# Antibody recognition of a bacterial guanylate cyclase domain-containing protein

The target is a bacterial guanylate cyclase domain-containing protein, and its sequence here may cover just one domain. The site is mostly helical, mixing hydrophobic and charged side chains, with contributions from loops.

Target sequence: MTSMNEDIAKNIVFDKLLGENSIPVRLRTKSSFSMGEIKILYHALDFLIDFYQEKTEIPKKLALVFVDVYGAFSFREGMYDKKMLNELEDIGIELQDKATQLLS

Starting antibody Fv: VH: QVQLVQSGAEVKKPGASVKVSCKASGYTFTDAEIHWVRQAPGQGLEWVGWINAEEGFAVYAQKFRGRVTMTRDTSISTAYMELSRLRSDDTAVYYCARVLLGGIISANYLDPWGRGTLVTVSS VL: QAVLTQPPSVSGAPGQRVTISCTGSSSIFGRRRYVHWYQQLPGTAPKLLIYENNQRPSGVPDRFSGSKSGTSASLAITGLQAEDEADYYCQSLGPGILAYVFGGGTQLTVL

A model of the two together, with the target as the first chain:
């Protein structure tokens, strides 16, 4: 059974939200992703929220991931159908909420 | 057709462990997560947790953390739930159920369900 | 802890309309959160009845319908039949969307 730790959780967050194969990049290139990847990302963030709960500092790279996370999941009308646009926005809102918890 | 076939009924003593299996067919096993839901006699449905079939990552309800382990074997399209340190109030029917992971967040419903595995814990 | 509240029982005569409510907090039933419904006939596994608030899977009669507004969802059964006697559960996601939450269940009796 694989246990979550800070290094694993951070690497999941970086892999899914930052860099050339991240979900935001795949959304711009109309490449696929799964809800499974989103759920793993959420779990990694929940781990990090708990891990940093009593700490006053976080790694700069981790903070960088959240600079425009809401915008990364927001698209103009016509880029996706309306149901998809709303669901992407809901993902962005949830990620922003988790970032707020992490940074509080 | 999509089917989830569960292992047979188990009778256990308090303190023992039980491992229930759920074999999937009729879909690509790694495209989904398998949820476990239990139902004590005369009671409602209680969510236990899920496992991602592709990555083997699992999430457990807080009540069961520390006592439940979910695993899977992708080579035989089978998910497992193991519950340890059994108590009499763990007596229940344990269901597995599928949630597809492709596409939109709105696919967070359980379909299909297995027929259930009765686990009886008695001295 | 997130809770979905259902009446423990409802009853109706054949041919009547009954409704079963499912009430959750805004953290569960906030904007765009979906509710799903399951029917459990006596001695059987639950079966998906309504998904995404108001969608029927193939094979579910159109006399079953669902709706959701604000912090409340409703399952309606029209033209009630004896075979509808079952337990009904609503389900949604918990606040962090990783955990699933079921209502306590509603026992429908057909008089």

All structures and effects on binding are computed predictions, not measurements. Numbering is sequential along each chain. Antibody residues are marked VH or VL, and unmarked residues belong to the target. Each mutant is built on, and compared with, the running best, initially the starting design.

## CDR-L3 and CDR-H2 along the Lys39 helix

VL Leu98Thr gives a predicted loss. The leucine lies against Lys39, Tyr42 and His43, whereas the mutant cannot be placed reliably on the target. A smaller, more polar side chain probably covers this surface less well, and leucine stays.

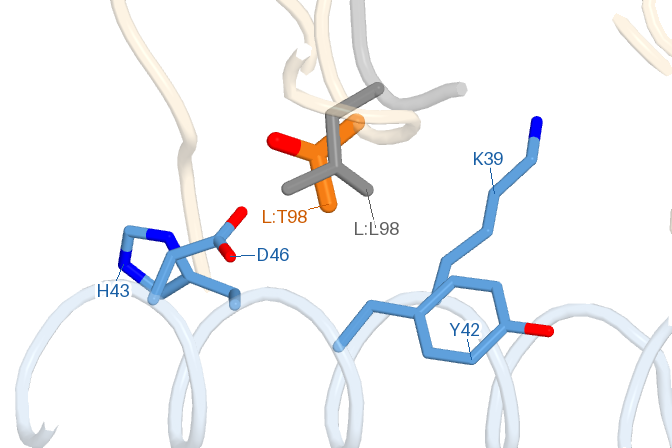
VL Leu98Thr beside Lys39, Tyr42, His43 and Asp46, with the old side chain gray, the new one orange and target residues blue. These views use one predicted model apiece and draw its polar contacts as dashes; the text follows the consensus of the predictions, so the two can differ.

Pairing VH Glu55Leu with VL Leu98Ile leaves predicted binding about the same. VH Glu55 rests on Ile40, while its replacement makes a backbone hydrogen bond to Thr2. VL Ile98 keeps only the contact with Tyr42, and VL Tyr100 gains a hydrogen bond to Lys39. These changes may offset one another, and neither mutation is kept.

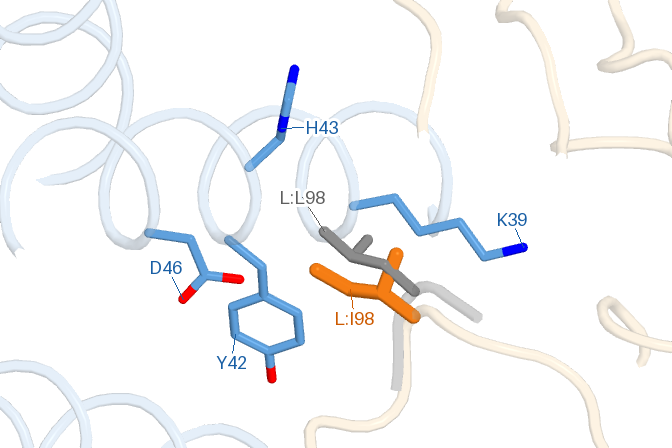
VL Leu98Ile beside Lys39, Tyr42, His43 and Asp46.

## CDR-H3 and CDR-L3 across the helices

Together, VH Ile104Val and VH Asn108Trp bring a predicted gain. VH Ile104 only grazes Met35 and Glu87, whereas the valine settles against Lys83, Met84 and Glu87. At VH 108, a hydrogen bond to Lys39 gives way to packing against Met35 and Lys39. A broad indole plausibly suits methionine and the hydrocarbon stem of lysine, although this mutant cannot apportion the credit. Both mutations enter the running best.

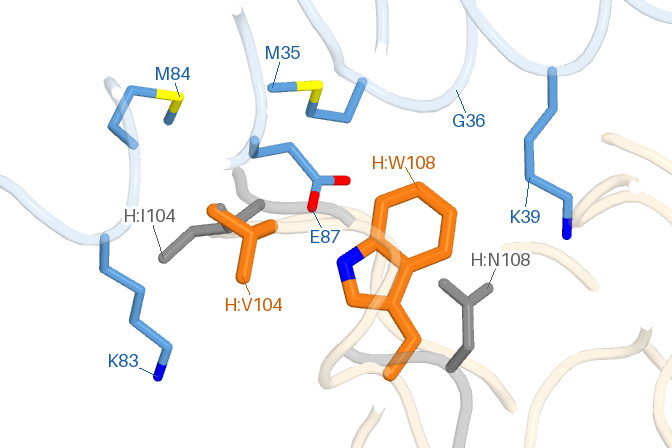
VH Ile104Val and VH Asn108Trp with Met35, Gly36, Lys39, Lys83, Met84 and Glu87.

A predicted loss follows VH Trp108Tyr. Tyrosine still meets Met35 and Lys39, but nearby VH Ser106 loses its hydrogen bonding to Glu87. The larger ring system may support the loop better, and tryptophan is retained.

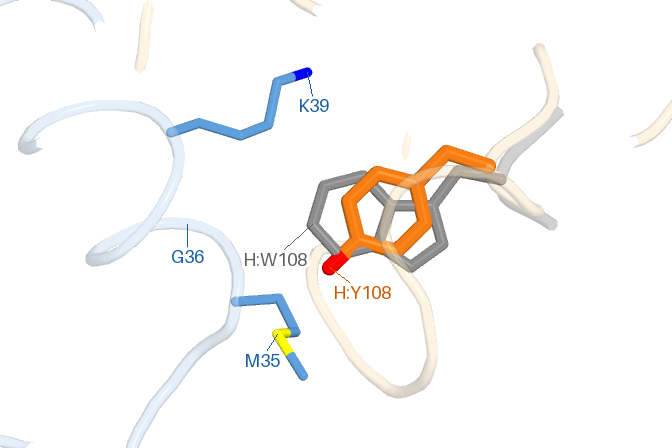
VH Trp108Tyr next to Met35, Gly36 and Lys39.

With VL Leu98Val, the predicted loss is large. The leucine's fit against Lys39, Tyr42 and His43 is replaced by a complex too uncertain to interpret. Since valine is also nonpolar, hydrophobicity alone seems insufficient, and reach probably matters. The mutation is dropped.

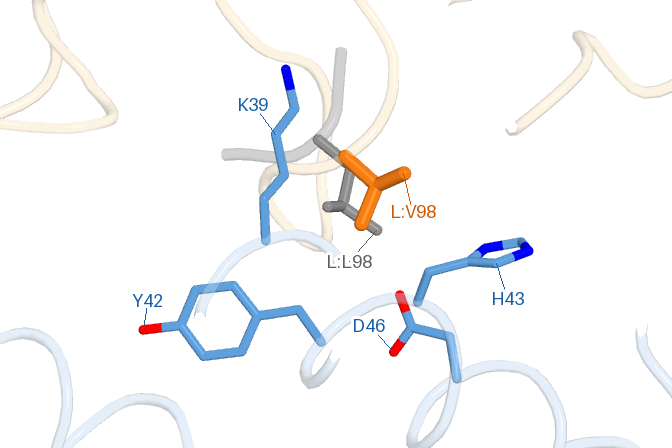
VL Leu98Val beside Lys39, Tyr42, His43 and Asp46.

VL Ile97His is essentially neutral for predicted binding. Histidine preserves the contact with Tyr42 and also reaches Glu94, while the salt bridge from VH Glu55 to Lys16 disappears. The position appears to accept either an aliphatic side chain or a polar ring. The running best is unchanged.

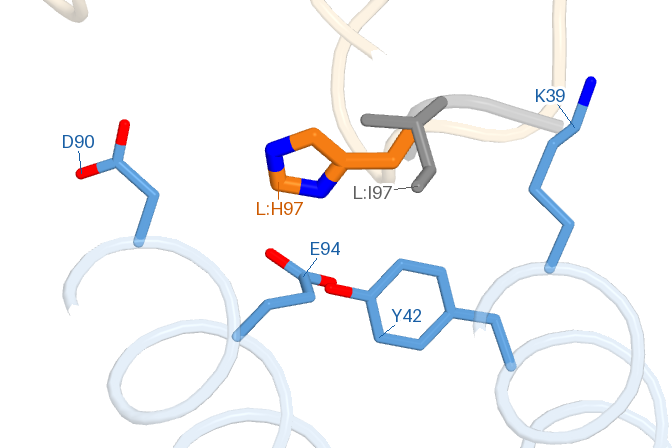
VL Ile97His with Lys39, Tyr42, Asp90 and Glu94.

VH Ile105Asn yields a predicted gain and is carried forward. The isoleucine contacts Met35, Ile38 and Lys39 and makes a backbone hydrogen bond to Glu87, while asparagine merely brushes Lys83 and Glu87. These local contacts do not explain the result. Elsewhere, VH Leu101 now meets Gly36, VH Val104 reaches Phe33, and VL Arg33 forms a salt bridge with Glu94, although some packing on Lys83 and the bridge to Lys16 are lost. Removing the isoleucine may let neighboring residues seat more favorably.

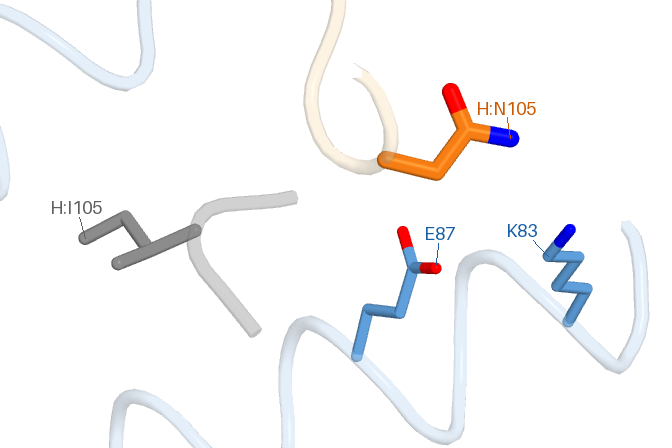
VH Ile105Asn near Lys83 and Glu87, with the old binder superimposed on the new pose.

## The VH loops and CDR-L1

Combining VH Asn105Ile with VL Gly30Arg causes a large predicted loss. The isoleucine recovers its former contacts, while VH Leu101 leaves Gly36, VH Val104 leaves Phe33, and VH Ala58 loses its backbone hydrogen bond to His43. Neither residue at VL 30 engages the target steadily. Undoing the preceding mutation probably contributes, but the arginine may add its own cost. Both mutations are discarded.

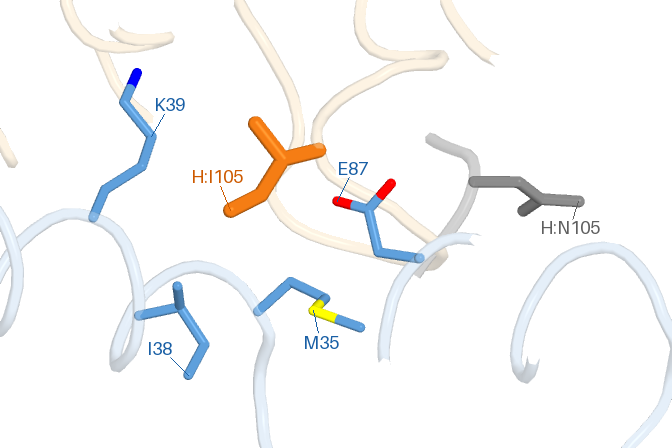
VH Asn105Ile near Met35, Ile38, Lys39 and Glu87, with the old binder superimposed on the new pose.

The mutant carrying VH Asn52Ile and VL Tyr34Glu shows a large predicted loss. VH Ile52 keeps the asparagine's contact with Ile40 and adds Gly36, but VH Phe57 exchanges Ile8 and Ile12 for His43, and VH Ala58 loses its hydrogen bond. VL Tyr34 hydrogen-bonds to Glu87, whereas glutamate finds no lasting partner and may be repelled by that acid. Either mutation could be responsible, and neither is kept.

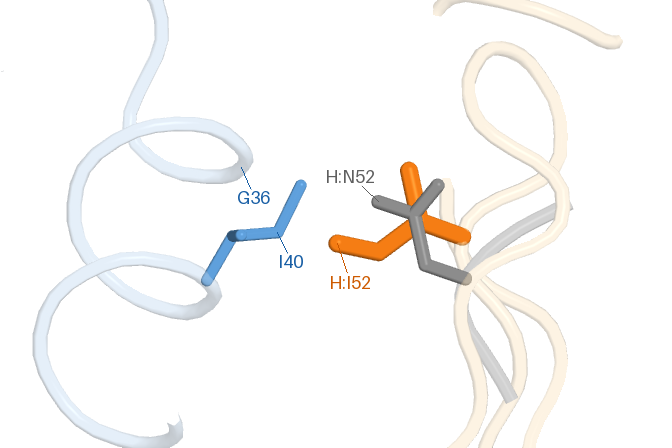
VH Asn52Ile next to Gly36 and Ile40.

For VH Leu101Phe with VL Arg31Gln, the result is a predicted loss. Phenylalanine rests on Gly36 much as leucine does. Glutamine gives up the arginine's faint contact with Asp90 and Ile93, while VL Arg32 leaves Asn86 and VL Arg33 loses its salt bridge to Glu94. Less positive charge beside this acidic helix is a plausible cause, though the added ring cannot be excluded. The running best stands.

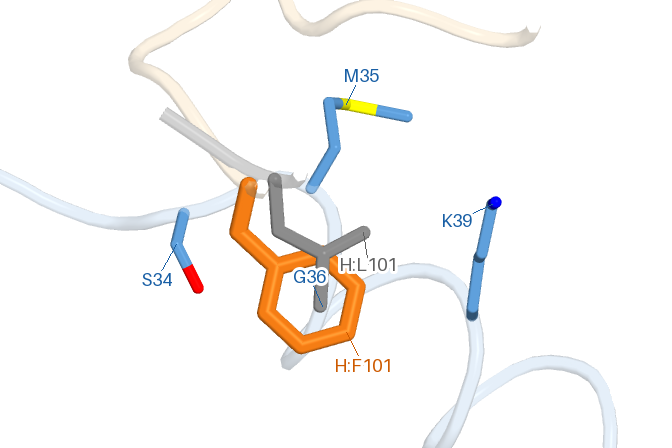
VH Leu101Phe with Ser34, Met35, Gly36 and Lys39.

VH Glu33Trp produces a large predicted loss. This CDR-H1 glutamate lies against Lys39 and forms a salt bridge with it, and no dependable arrangement emerges with tryptophan. The mutation probably leaves the lysine without its countercharge while crowding its surroundings. Glutamate stays.

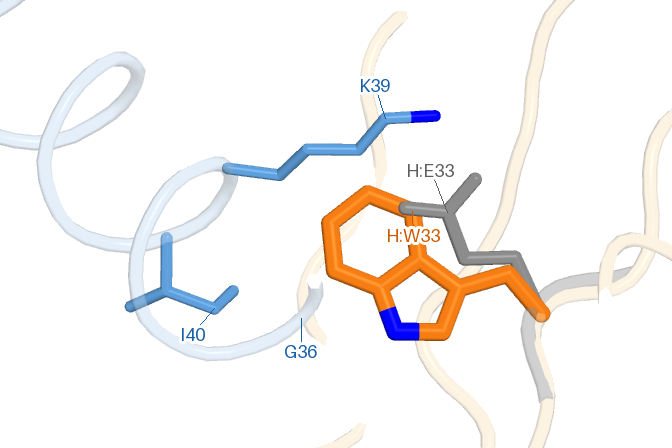
VH Glu33Trp beside Gly36, Lys39 and Ile40.

VH Val104Ile, which restores the starting residue, gives a predicted gain and joins the running best. Both side chains contact Phe33, Met35, Met84 and Glu87, so the extra carbon may simply fill this largely hydrophobic patch better. Isoleucine is far more engaged here than in the starting design, suggesting that its fit depends on the surrounding loop. Meanwhile, VH Phe57 picks up His43, and VL Tyr34 loses its hydrogen bond to Glu87.

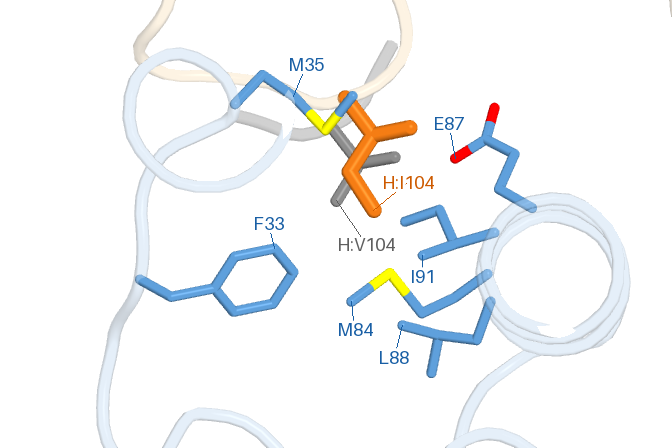
VH Val104Ile among Phe33, Met35, Met84, Glu87, Leu88 and Ile91.

## CDR-H2 near the target's N terminus

VH Gly56Ala and VL Arg31Lys jointly lead to a predicted loss. The glycine skims Met1 and Thr2, the alanine only Met1. Neighboring VH Glu55 and VH Phe57 lose their hold on Thr2, and VH Asn52 leaves Ile40, although CDR-H3 gains contacts with Glu87 and Ile91. Lysine keeps the arginine's charge but not its glancing contact with Asp90 and Ile93. Glycine's backbone freedom or arginine's reach may matter, and both residues are retained.

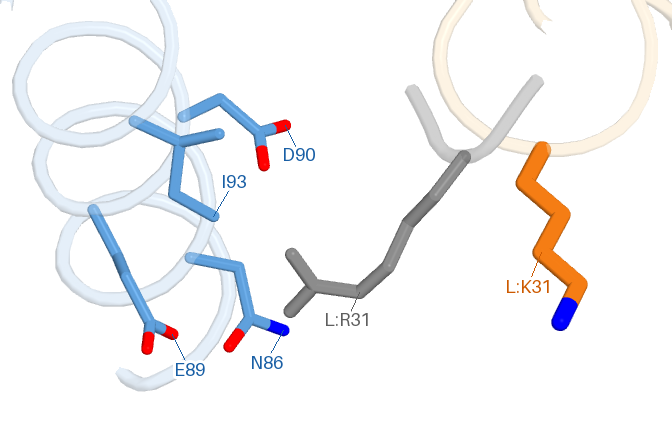
VL Arg31Lys near Asn86, Glu89, Asp90 and Ile93.

VH Ala58Asn makes no appreciable difference to predicted binding. Both residues form a backbone hydrogen bond to His43, which may explain the tolerance, although VH Phe57 loses contact with that histidine. Alanine remains in the running best.

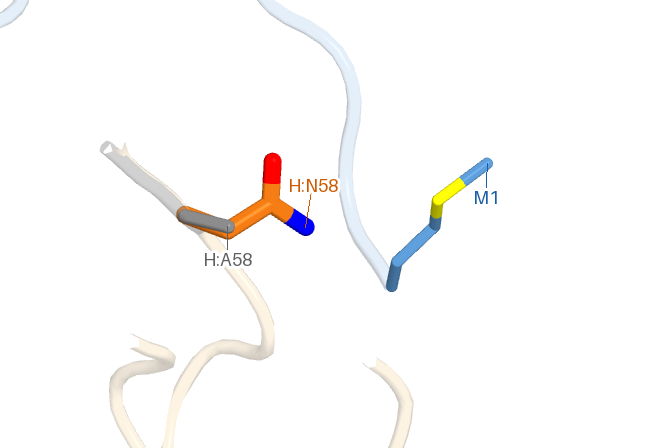
VH Ala58Asn shown with Met1.

## CDR-H3 against Met35 and Lys39

A large predicted loss accompanies VH Ala107Glu. Alanine sits against Met35 and makes a backbone hydrogen bond to Lys39, but glutamate maintains neither interaction. A long, charged side chain probably cannot fit this close approach, even with a lysine nearby. It is not carried forward.

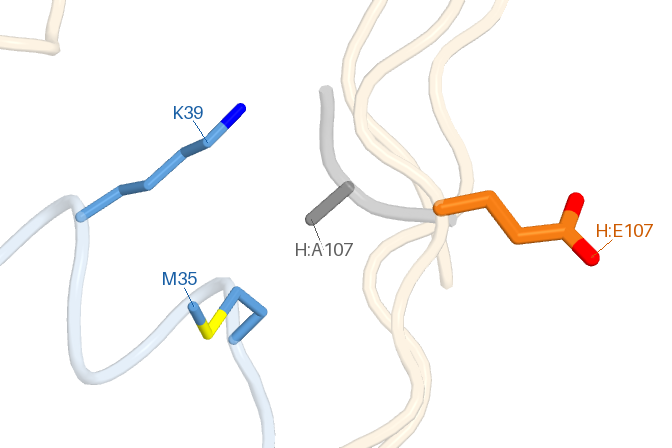
VH Ala107Glu beside Met35 and Lys39.

VH Trp108Leu registers a predicted loss. Leucine keeps the contact with Met35 but not with Lys39. VH Leu101 also loses Lys39 and its backbone hydrogen bond to Met35, and new contacts from VH Gly102 and VH Ile104 apparently do not compensate. As with tyrosine, a smaller surface seems less able to support the loop, so tryptophan stays.

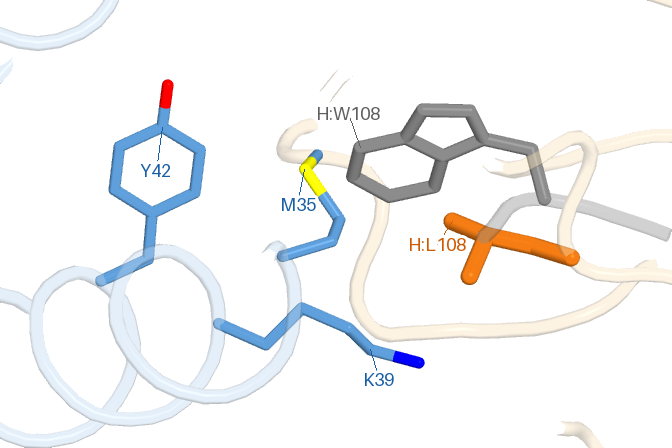
VH Trp108Leu with Met35, Lys39 and Tyr42.

## The interface as a whole

The overall best design differs from the start by VH Ile105Asn and VH Asn108Trp, and its predicted gain over the start is large.

Final sequences: VH: QVQLVQSGAEVKKPGASVKVSCKASGYTFTDAEIHWVRQAPGQGLEWVGWINAEEGFAVYAQKFRGRVTMTRDTSISTAYMELSRLRSDDTAVYYCARVLLGGINSAWYLDPWGRGTLVTVSS VL: QAVLTQPPSVSGAPGQRVTISCTGSSSIFGRRRYVHWYQQLPGTAPKLLIYENNQRPSGVPDRFSGSKSGTSASLAITGLQAEDEADYYCQSLGPGILAYVFGGGTQLTVL

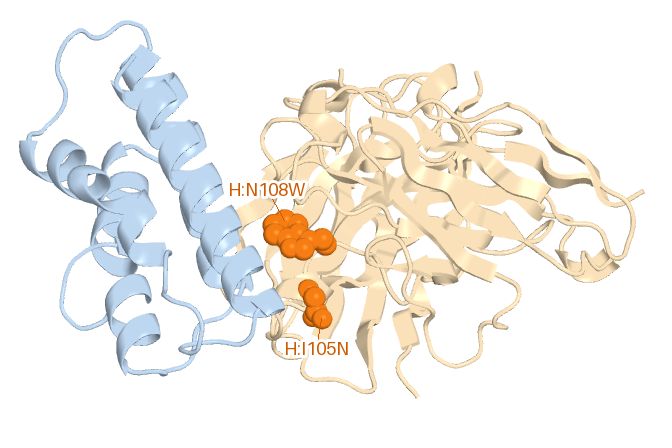
The final complex, with the target pale blue, the binder pale orange and side chains that differ from the start as orange spheres.

The predictions favor a binder that surrounds Lys39, with an acidic side chain at VH 33 to meet its charge, tryptophan at VH 108 spanning it and Met35, and leucine at VL 98 extending to Tyr42 and His43. In CDR-H3, they favor isoleucine at VH 104 against Phe33, Met35 and Met84, polar asparagine over isoleucine at VH 105, and small alanine at VH 107. On the flanks of the model, VH Phe57 covers a hydrophobic patch, VL Arg32 pairs with Asp90, and VL Glu52 pairs with Lys83, though none is tested by mutation. VL 97 and VH 58 tolerate the alternatives tried.

The predictions disfavor short side chains at VL 98, smaller replacements for VH Trp108, a bulky neutral residue at VH 33 and a long acidic one at VH 107. They also suggest caution in altering CDR-L1 beside the acidic helix, although that evidence comes only from paired mutations.